# A nanobody against a lasso peptide chaperone

The target is the lasso peptide biosynthesis PqqD family chaperone from Exiguobacterium.

Target sequence: MNDTMTINESTTVKQNPNMLTTPMDGEIVMMSIKHGKYYSIGKTGVAIWEEVGEGRTVQEIVSRLCERYEVDADVCKRDVIAFVEQMASKEIVLVR

Starting nanobody, numbered sequentially rather than by an antibody scheme: DVQLVESGGGLVQAGGSLRLSCAASGFTIRDYYTYWGRQAPGKGREWVSFISRGGGKDAYASSVKGRFTISRDNAKNTLYLQMNNLKPEDTALYYCAKMEVIGVPGDHGSWGQGTQVTVSS

The predicted pose of the binder on its target:
Amino acid sequence: MNDTMTINESTTVKQNPNMLTTPMDGEIVMMSIKHGKYYSIGKTGVAIWEEVGEGRTVQEIVSRLCERYEVDADVCKRDVIAFVEQMASKEIVLVR
Amino acid sequence: DVQLVESGGGLVQAGGSLRLSCAASGFTIRDYYTYWGRQAPGKGREWVSFISRGGGKDAYASSVKGRFTISRDNAKNTLYLQMNNLKPEDTALYYCAKMEVIGVPGDHGSWGQGTQVTVSS
Repeated sequence: MNDTMTINESTTVKQNPNMLTTPMDGEIVMMSIKHGKYYSIGKTGVAIWEEVGEGRTVQEIVSRLCERYEVDADVCKRDVIAFVEQMASKEIVLVR
Repeated sequence: DVQLVESGGGLVQAGGSLRLSCAASGFTIRDYYTYWGRQAPGKGREWVSFISRGGGKDAYASSVKGRFTISRDNAKNTLYLQMNNLKPEDTALYYCAKMEVIGVPGDHGSWGQGTQVTVSS
């Protein structure tokens, strides 16, 4: 899997089913068994994580977030791309 | 800057107990998820236990559940690991860590250099 893949609107993003997750007071704690590392996702990032689901394009994720929240679409897209890049680099999500 | 300094390791007989300490500086321990991990000789890193930022929740790896207890002292900015009924397979370098928060630029997590625990049979 290429960890340097460019993330854009057409990139499909999927939650990595091998990540163990535990909800904590509106946040999510995640454990990579493979790497022995823990990550947390704050409340604002949980919404993105939930919309990623079992596979959606970045464009679809942004559209769904804009339906749920009063956010600027360009800011939302920028934030989603940055968040997905960070998650993909740690294999929290899978991208294609 | 963020620093985590572990202490309390050593050589102990099987069945014995140790209490590890992790002195944190450069951040307020109660504001983050913090955890203990370990690395046995010739093996990869293994998580041991974590504690939530509010301190209301904790979790343990199945291999240590019932024997190890994570705790912290917010006034001393210190994380602890009480290890009871130690087994030779618990032999490892133990390190504490500040959990990385995804979506916060520049927050890459931090961990200490570790303290050696050696359990003889």

All structures and binding outcomes described here are computed predictions, not measurements.

## CDR1 and CDR3 around target residues 37 to 41

Trial 1 takes the starting nanobody as its template and makes two edits: Tyr35 to His in CDR1 and Val101 to Pro in CDR3. Tyr35 rests against target Tyr38, while Val101 only grazes target Ser40 and Gln86. The variant ranks worse and is set aside. It cannot be placed on the target with confidence. Histidine may cover Tyr38 less well, or proline may distort CDR3, but the two effects cannot be separated.

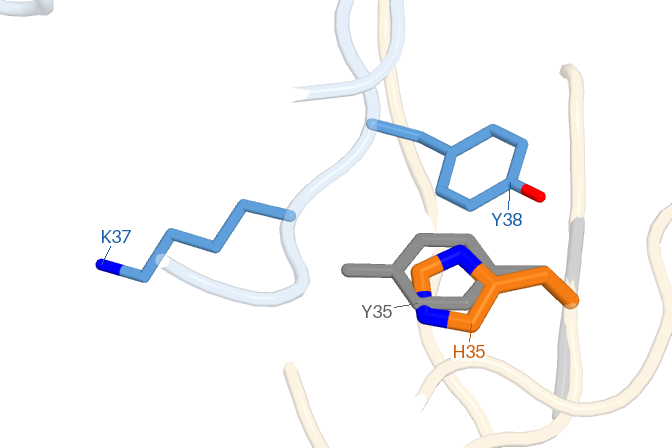
Tyr35 to His, laid onto the template's pose near target Lys37 and Tyr38, with the old side chain gray, the new one orange and target residues blue. Dashes in these pictures mark polar contacts in a single prediction; some don't hold up in repeat predictions, and the text doesn't count them.

Trial 2 changes Ile102 to Ser in CDR3. The isoleucine nestles among target Tyr39, Ile41, Phe83, Gln86, Lys90 and Ile92, and its backbone hydrogen-bonds to that of target Ser40. Predicted affinity falls, so Ile102 stays. No reliable binding arrangement emerges, probably because a small polar side chain cannot fill this largely hydrophobic pocket.

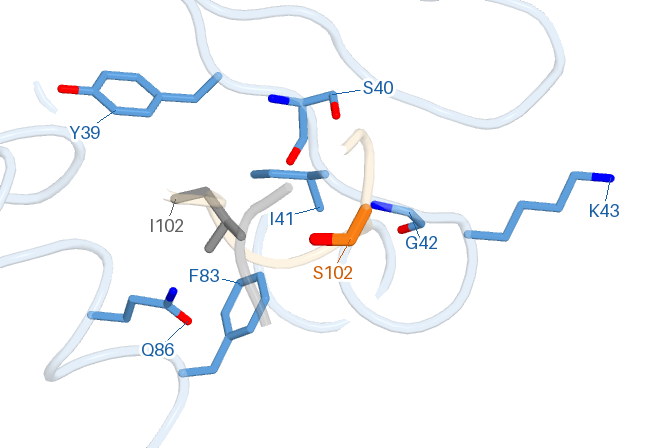
Ile102 to Ser, laid onto the template's pose, with target Tyr39, Ile41, Phe83 and Gln86 among the residues drawn.

Trial 3 edits Glu100 to Tyr, also in CDR3. The glutamate lies against target Tyr39 and Lys90, forms a salt bridge with that lysine, and pairs its backbone with that of target Ser40. The variant comes out behind in the prediction and is dropped. Its placement is uncertain, but a neutral ring cannot keep the salt bridge and may also be too bulky.

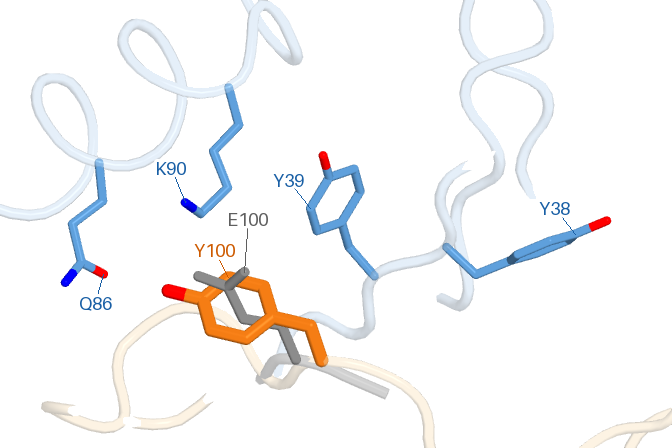
Glu100 to Tyr, with target Tyr38, Tyr39, Gln86 and Lys90.

In trial 4 the edit is Met99 to Arg. This CDR3 methionine lies across target Val29, Tyr38, Tyr39 and Ser40. The change is predicted to be harmful, and the template keeps Met99. The modelled complex is too uncertain to supply contacts. Arginine plausibly brings a charge onto a mostly nonpolar patch, where shedding water would be costly.

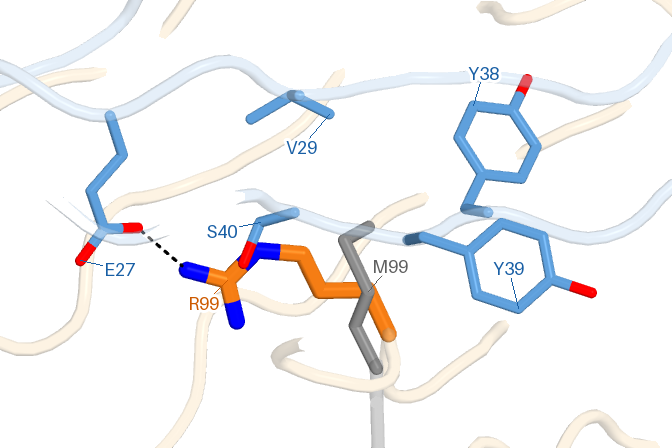
Met99 to Arg, with target Glu27, Val29, Tyr38, Tyr39 and Ser40.

Trial 5 changes Gly109 to Asp, farther along CDR3, where the glycine has no consistent contact with the target. Predicted affinity rises, and this variant becomes the template. Asp109 forms a salt bridge with target Lys37, while binder Phe50 loses contact with target Val29. The new charge pair is the likely source of the gain.

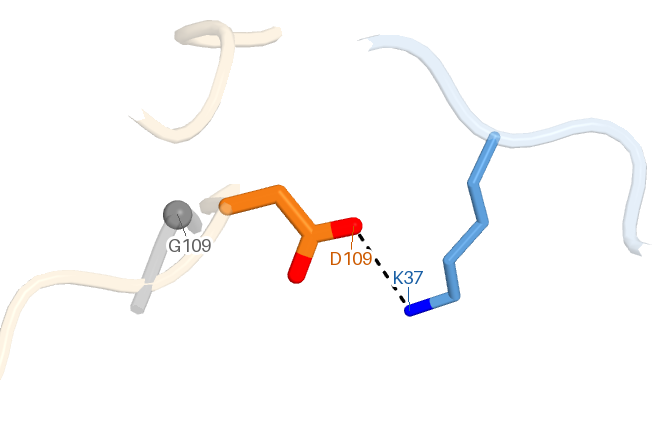
Gly109 to Asp, with target Lys37.

Trial 6 combines Glu100 to Asp with Asp109 to Gly. In the template, these binder residues form salt bridges with target Lys90 and Lys37 respectively, and Glu100 also contacts target Tyr39 and Ser40. The pair ranks far worse, and neither edit is kept. There is no dependable pose to inspect. Glycine gives up the Lys37 bridge, and the shorter acid at position 100 may struggle to reach Lys90, though its share of the loss is not isolated.

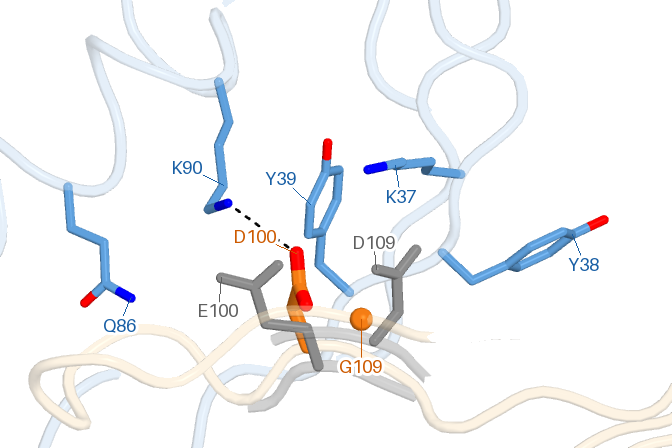
Glu100 to Asp and Asp109 to Gly, with target Lys37, Tyr38, Tyr39, Gln86 and Lys90.

## The surface of target Met24 and Tyr38

Trial 7 edits Phe50 to Arg in CDR2, where the ring leans on target Met24. The variant is inferior by the score, leaving the template unchanged. Arg50 still reaches Met24, but binder Lys57 no longer does. A positive charge probably suits this nonpolar surface poorly, and it may also push Lys57 away.

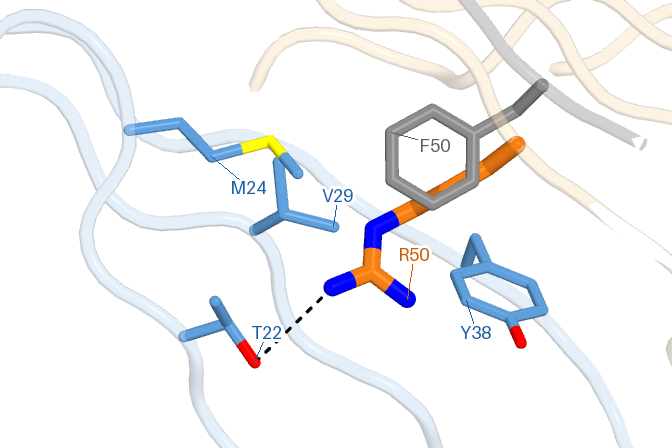
Phe50 to Arg, with target Thr22, Met24, Val29 and Tyr38.

Trial 8 pairs Tyr35 to Phe with Phe50 to Val. The old side chains touch target Tyr38 and Met24 respectively. Together the edits come out ahead in the prediction, and both enter the template. Phe35 and Val50 keep the same partners, and new hydrogen bonds join binder Tyr33 to the backbone of target Met24 and binder Ser52 to target Asp25. Trimming these side chains while leaving them nonpolar may let the neighboring loops settle closer, but neither edit can be credited alone.

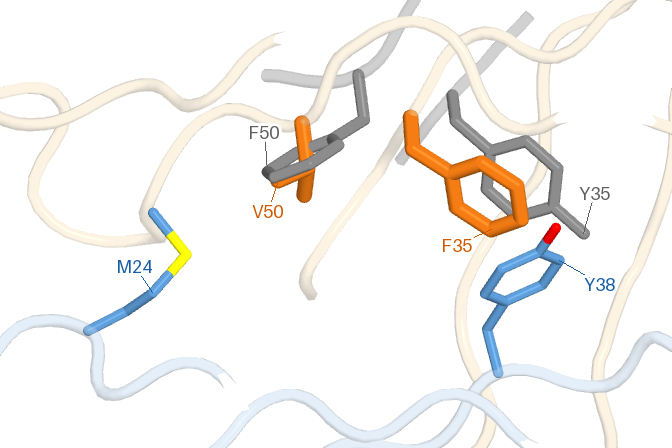
Tyr35 to Phe and Phe50 to Val, with target Met24 and Tyr38.

## CDR3 beside target Ser40 and Lys90

Trial 9 applies Glu100 to Tyr to the updated template. The glutamate still touches target Tyr39, bonds to the backbone of target Ser40 and pairs with target Lys90. Predicted affinity falls steeply, so Glu100 remains. As in trial 3, the prediction settles on no trustworthy complex. A loss on both templates suggests that the contacts gained elsewhere cannot make up for this glutamate's charge and fit.

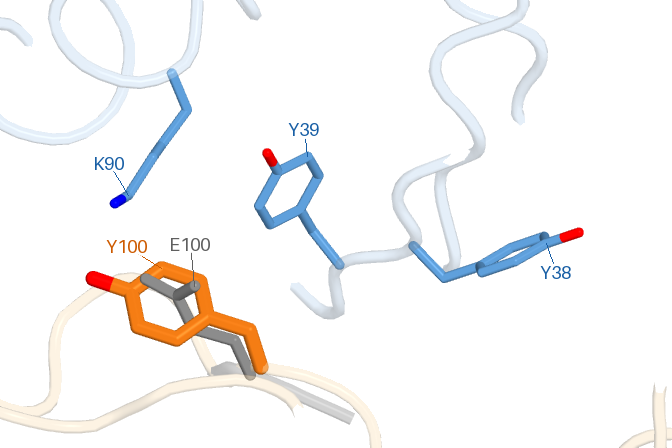
Glu100 to Tyr, with target Tyr38, Tyr39 and Lys90.

Trial 10 changes the adjacent Val101 to Glu. The valine makes only glancing contact with target Ser40. The edit is predicted to be helpful and is carried forward. Glu101 just brushes target Ser40 and Gly42. Elsewhere, binder Ser52 gains contact with target Met24, and binder Met99 loses contact with target Ser40. These small shifts do not explain the gain, although a polar side chain may suit so loosely engaged a position.

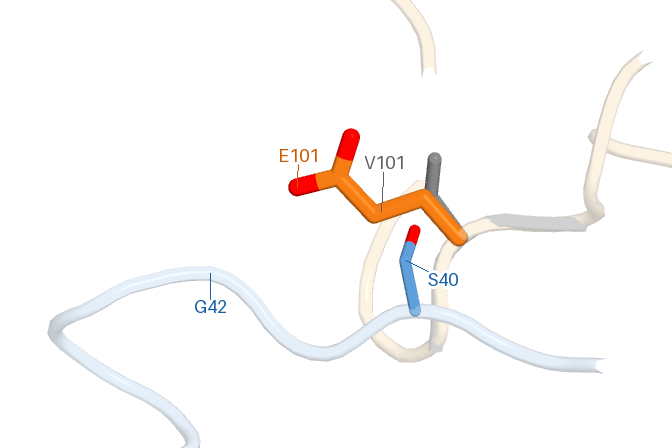
Val101 to Glu, with target Ser40 and Gly42.

## CDR1 and CDR2 around target Asp25 and Glu27

Trial 11 edits Arg53 to Leu in CDR2. The arginine forms a salt bridge with target Glu27. By the score the variant is far inferior, and it is discarded. The backbones of binder Leu53 and Gly54 now hydrogen-bond to target Asp25, as does binder Tyr33, while binder Ser52 leaves target Met24. The added bonds apparently cannot replace a positive charge facing this acidic stretch.

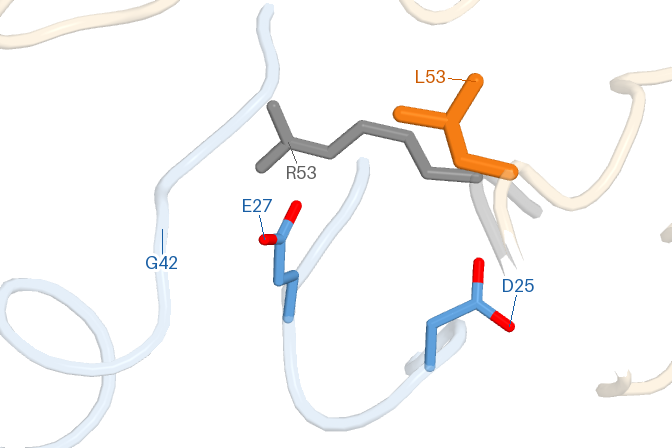
Arg53 to Leu, with target Asp25, Glu27 and Gly42.

Trial 12 joins Tyr33 to Ile, in CDR1, with Glu100 to Ala. Tyr33 touches target Met24, Glu27, Val29 and Ser40, and hydrogen-bonds to Glu27 and the Met24 backbone. Glu100 engages target Tyr39, Ser40 and Lys90. The variant comes out far behind in the prediction, and the template stands.

Ile33 retains contact with Glu27 and Val29 but makes neither hydrogen bond. Ala100 still bonds to Ser40 through its backbone, yet loses Tyr39 and the Lys90 salt bridge. Binder Ile102 also parts from target Gln86, while binder Ser52 comes to rest on target Asp25. Both edits remove side-chain interactions, so either could account for much of the loss.

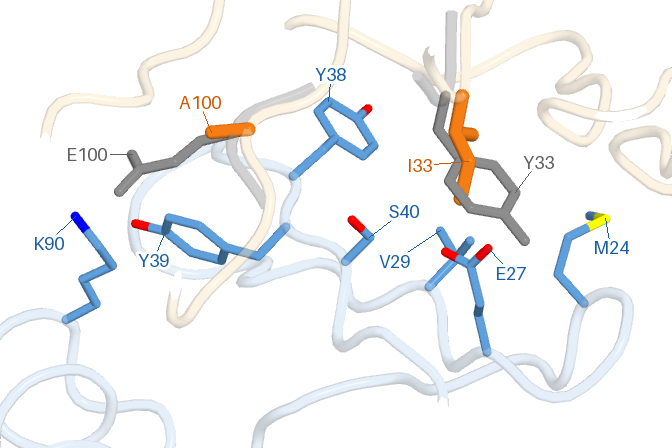
Tyr33 to Ile and Glu100 to Ala, with target Met24, Glu27, Val29, Tyr38, Tyr39, Ser40 and Lys90.

Trial 13 makes the edits Phe35 to Tyr and Arg53 to Lys. Phe35 sits against target Tyr38, and Arg53 pairs with target Glu27. This combination ranks worse and is not adopted. Both new residues preserve those interactions, and binder Met99 regains target Ser40. However, binder Ser52 loses target Met24, and the binder's framework residue Trp111 loses target Tyr38. The restored hydroxyl may disturb packing, or lysine may hold Glu27 less well than arginine's broad guanidinium group. The trial does not distinguish these explanations.

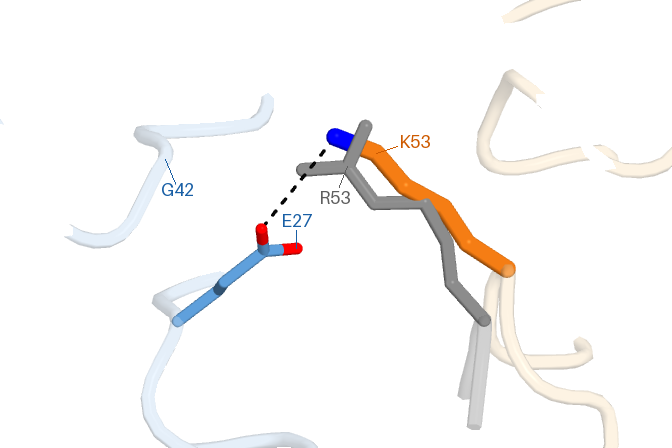
Arg53 to Lys, with target Glu27 and Gly42.

Trial 14 changes Tyr33 to Asp. The tyrosine spans target Met24, Glu27, Val29 and Ser40, with hydrogen bonds to the first two. Predicted affinity falls sharply, and Tyr33 is retained. Asp33 makes none of those interactions and puts its negative charge close to Glu27. Lost packing and hydrogen bonding, also seen with isoleucine here, are probably compounded by repulsion.

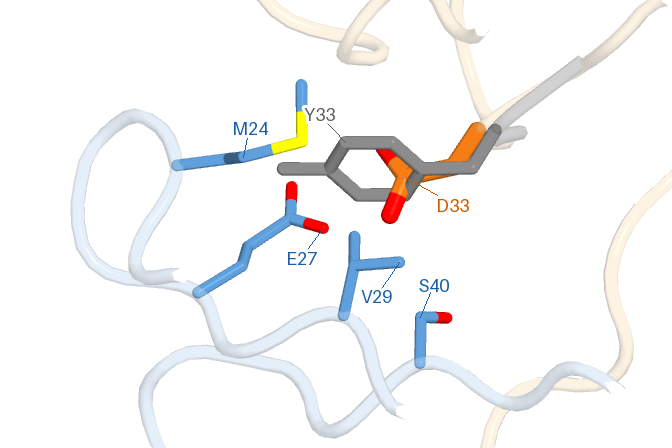
Tyr33 to Asp, with target Met24, Glu27, Val29 and Ser40.

In trial 15 the edit is Ser52 to Lys in CDR2. The serine touches target Met24 and hydrogen-bonds to target Asp25. The variant ranks about the same, so the template keeps serine. Lys52 bonds to the backbones of Met24 and Asp25 and lies against target Glu27. Binder Lys57 gains contact with Asp25, and binder Met99 with target Ser40, but binder Tyr33 loses its bond to Met24 and its packing against Glu27. The gains and losses appear to cancel.

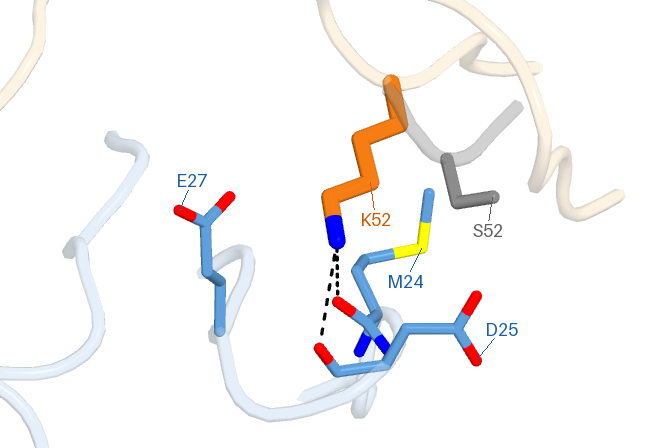
Ser52 to Lys, with target Met24, Asp25 and Glu27.

Trial 16 edits Gly54 to Ser, at a CDR2 position with no lasting target contact. The edit is predicted to be harmless but offers no clear advantage, and it is not kept. Ser54 hydrogen-bonds to target Asp25, while binder Ser52 loses contact with target Met24. The new bond may do little more than replace one to water.

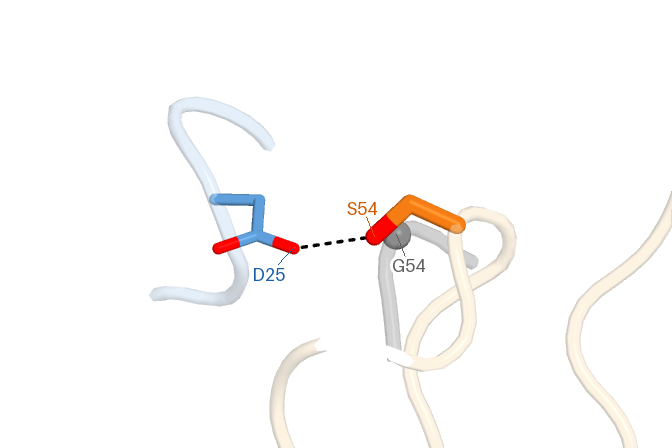
Gly54 to Ser, with target Asp25.

## The whole interface

The best design overall is the template from trial 10, which carries Tyr35 to Phe, Phe50 to Val, Val101 to Glu and Gly109 to Asp. It ranks far better than the starting nanobody, and its interface is predicted with confidence.

Final sequence: DVQLVESGGGLVQAGGSLRLSCAASGFTIRDYYTFWGRQAPGKGREWVSVISRGGGKDAYASSVKGRFTISRDNAKNTLYLQMNNLKPEDTALYYCAKMEEIGVPGDHDSWGQGTQVTVSS

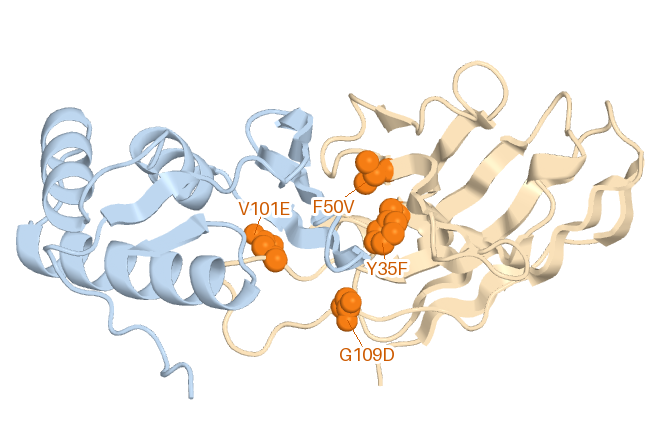
The whole final complex, with the target pale blue, the binder pale orange and the side chains that differ from the start as orange spheres.

The predictions favor a CDR3 that pairs its backbone with target Ser40 through positions 100 and 102 and mixes hydrophobic with acidic side chains. Ile102 fills the pocket around target Tyr39, Ile41, Phe83 and Ile92, and Met99 covers target Val29, Tyr38 and Tyr39. Glu100 and Asp109 meet target Lys90 and Lys37. Glutamate is also preferred to valine at binder position 101, for reasons the contacts leave unclear.

At the target's acidic stretch, the favored binder residues are Tyr33, which supplies both a ring and hydrogen bonds, and Arg53, which pairs with target Glu27. Nonpolar Phe35 and Val50 are favored as a pair against target Tyr38 and Met24. Binder positions 52 and 54 tolerate the polar replacements tried, without predicted benefit.

The predictions disfavor arginine at binder positions 50 and 99, a small polar residue at 102, an acid at 33, and loss of the charge at 53 or 100. Overall, they favor a binder that keeps the target's nonpolar patches covered and places opposite charges against target Glu27, Lys37 and Lys90.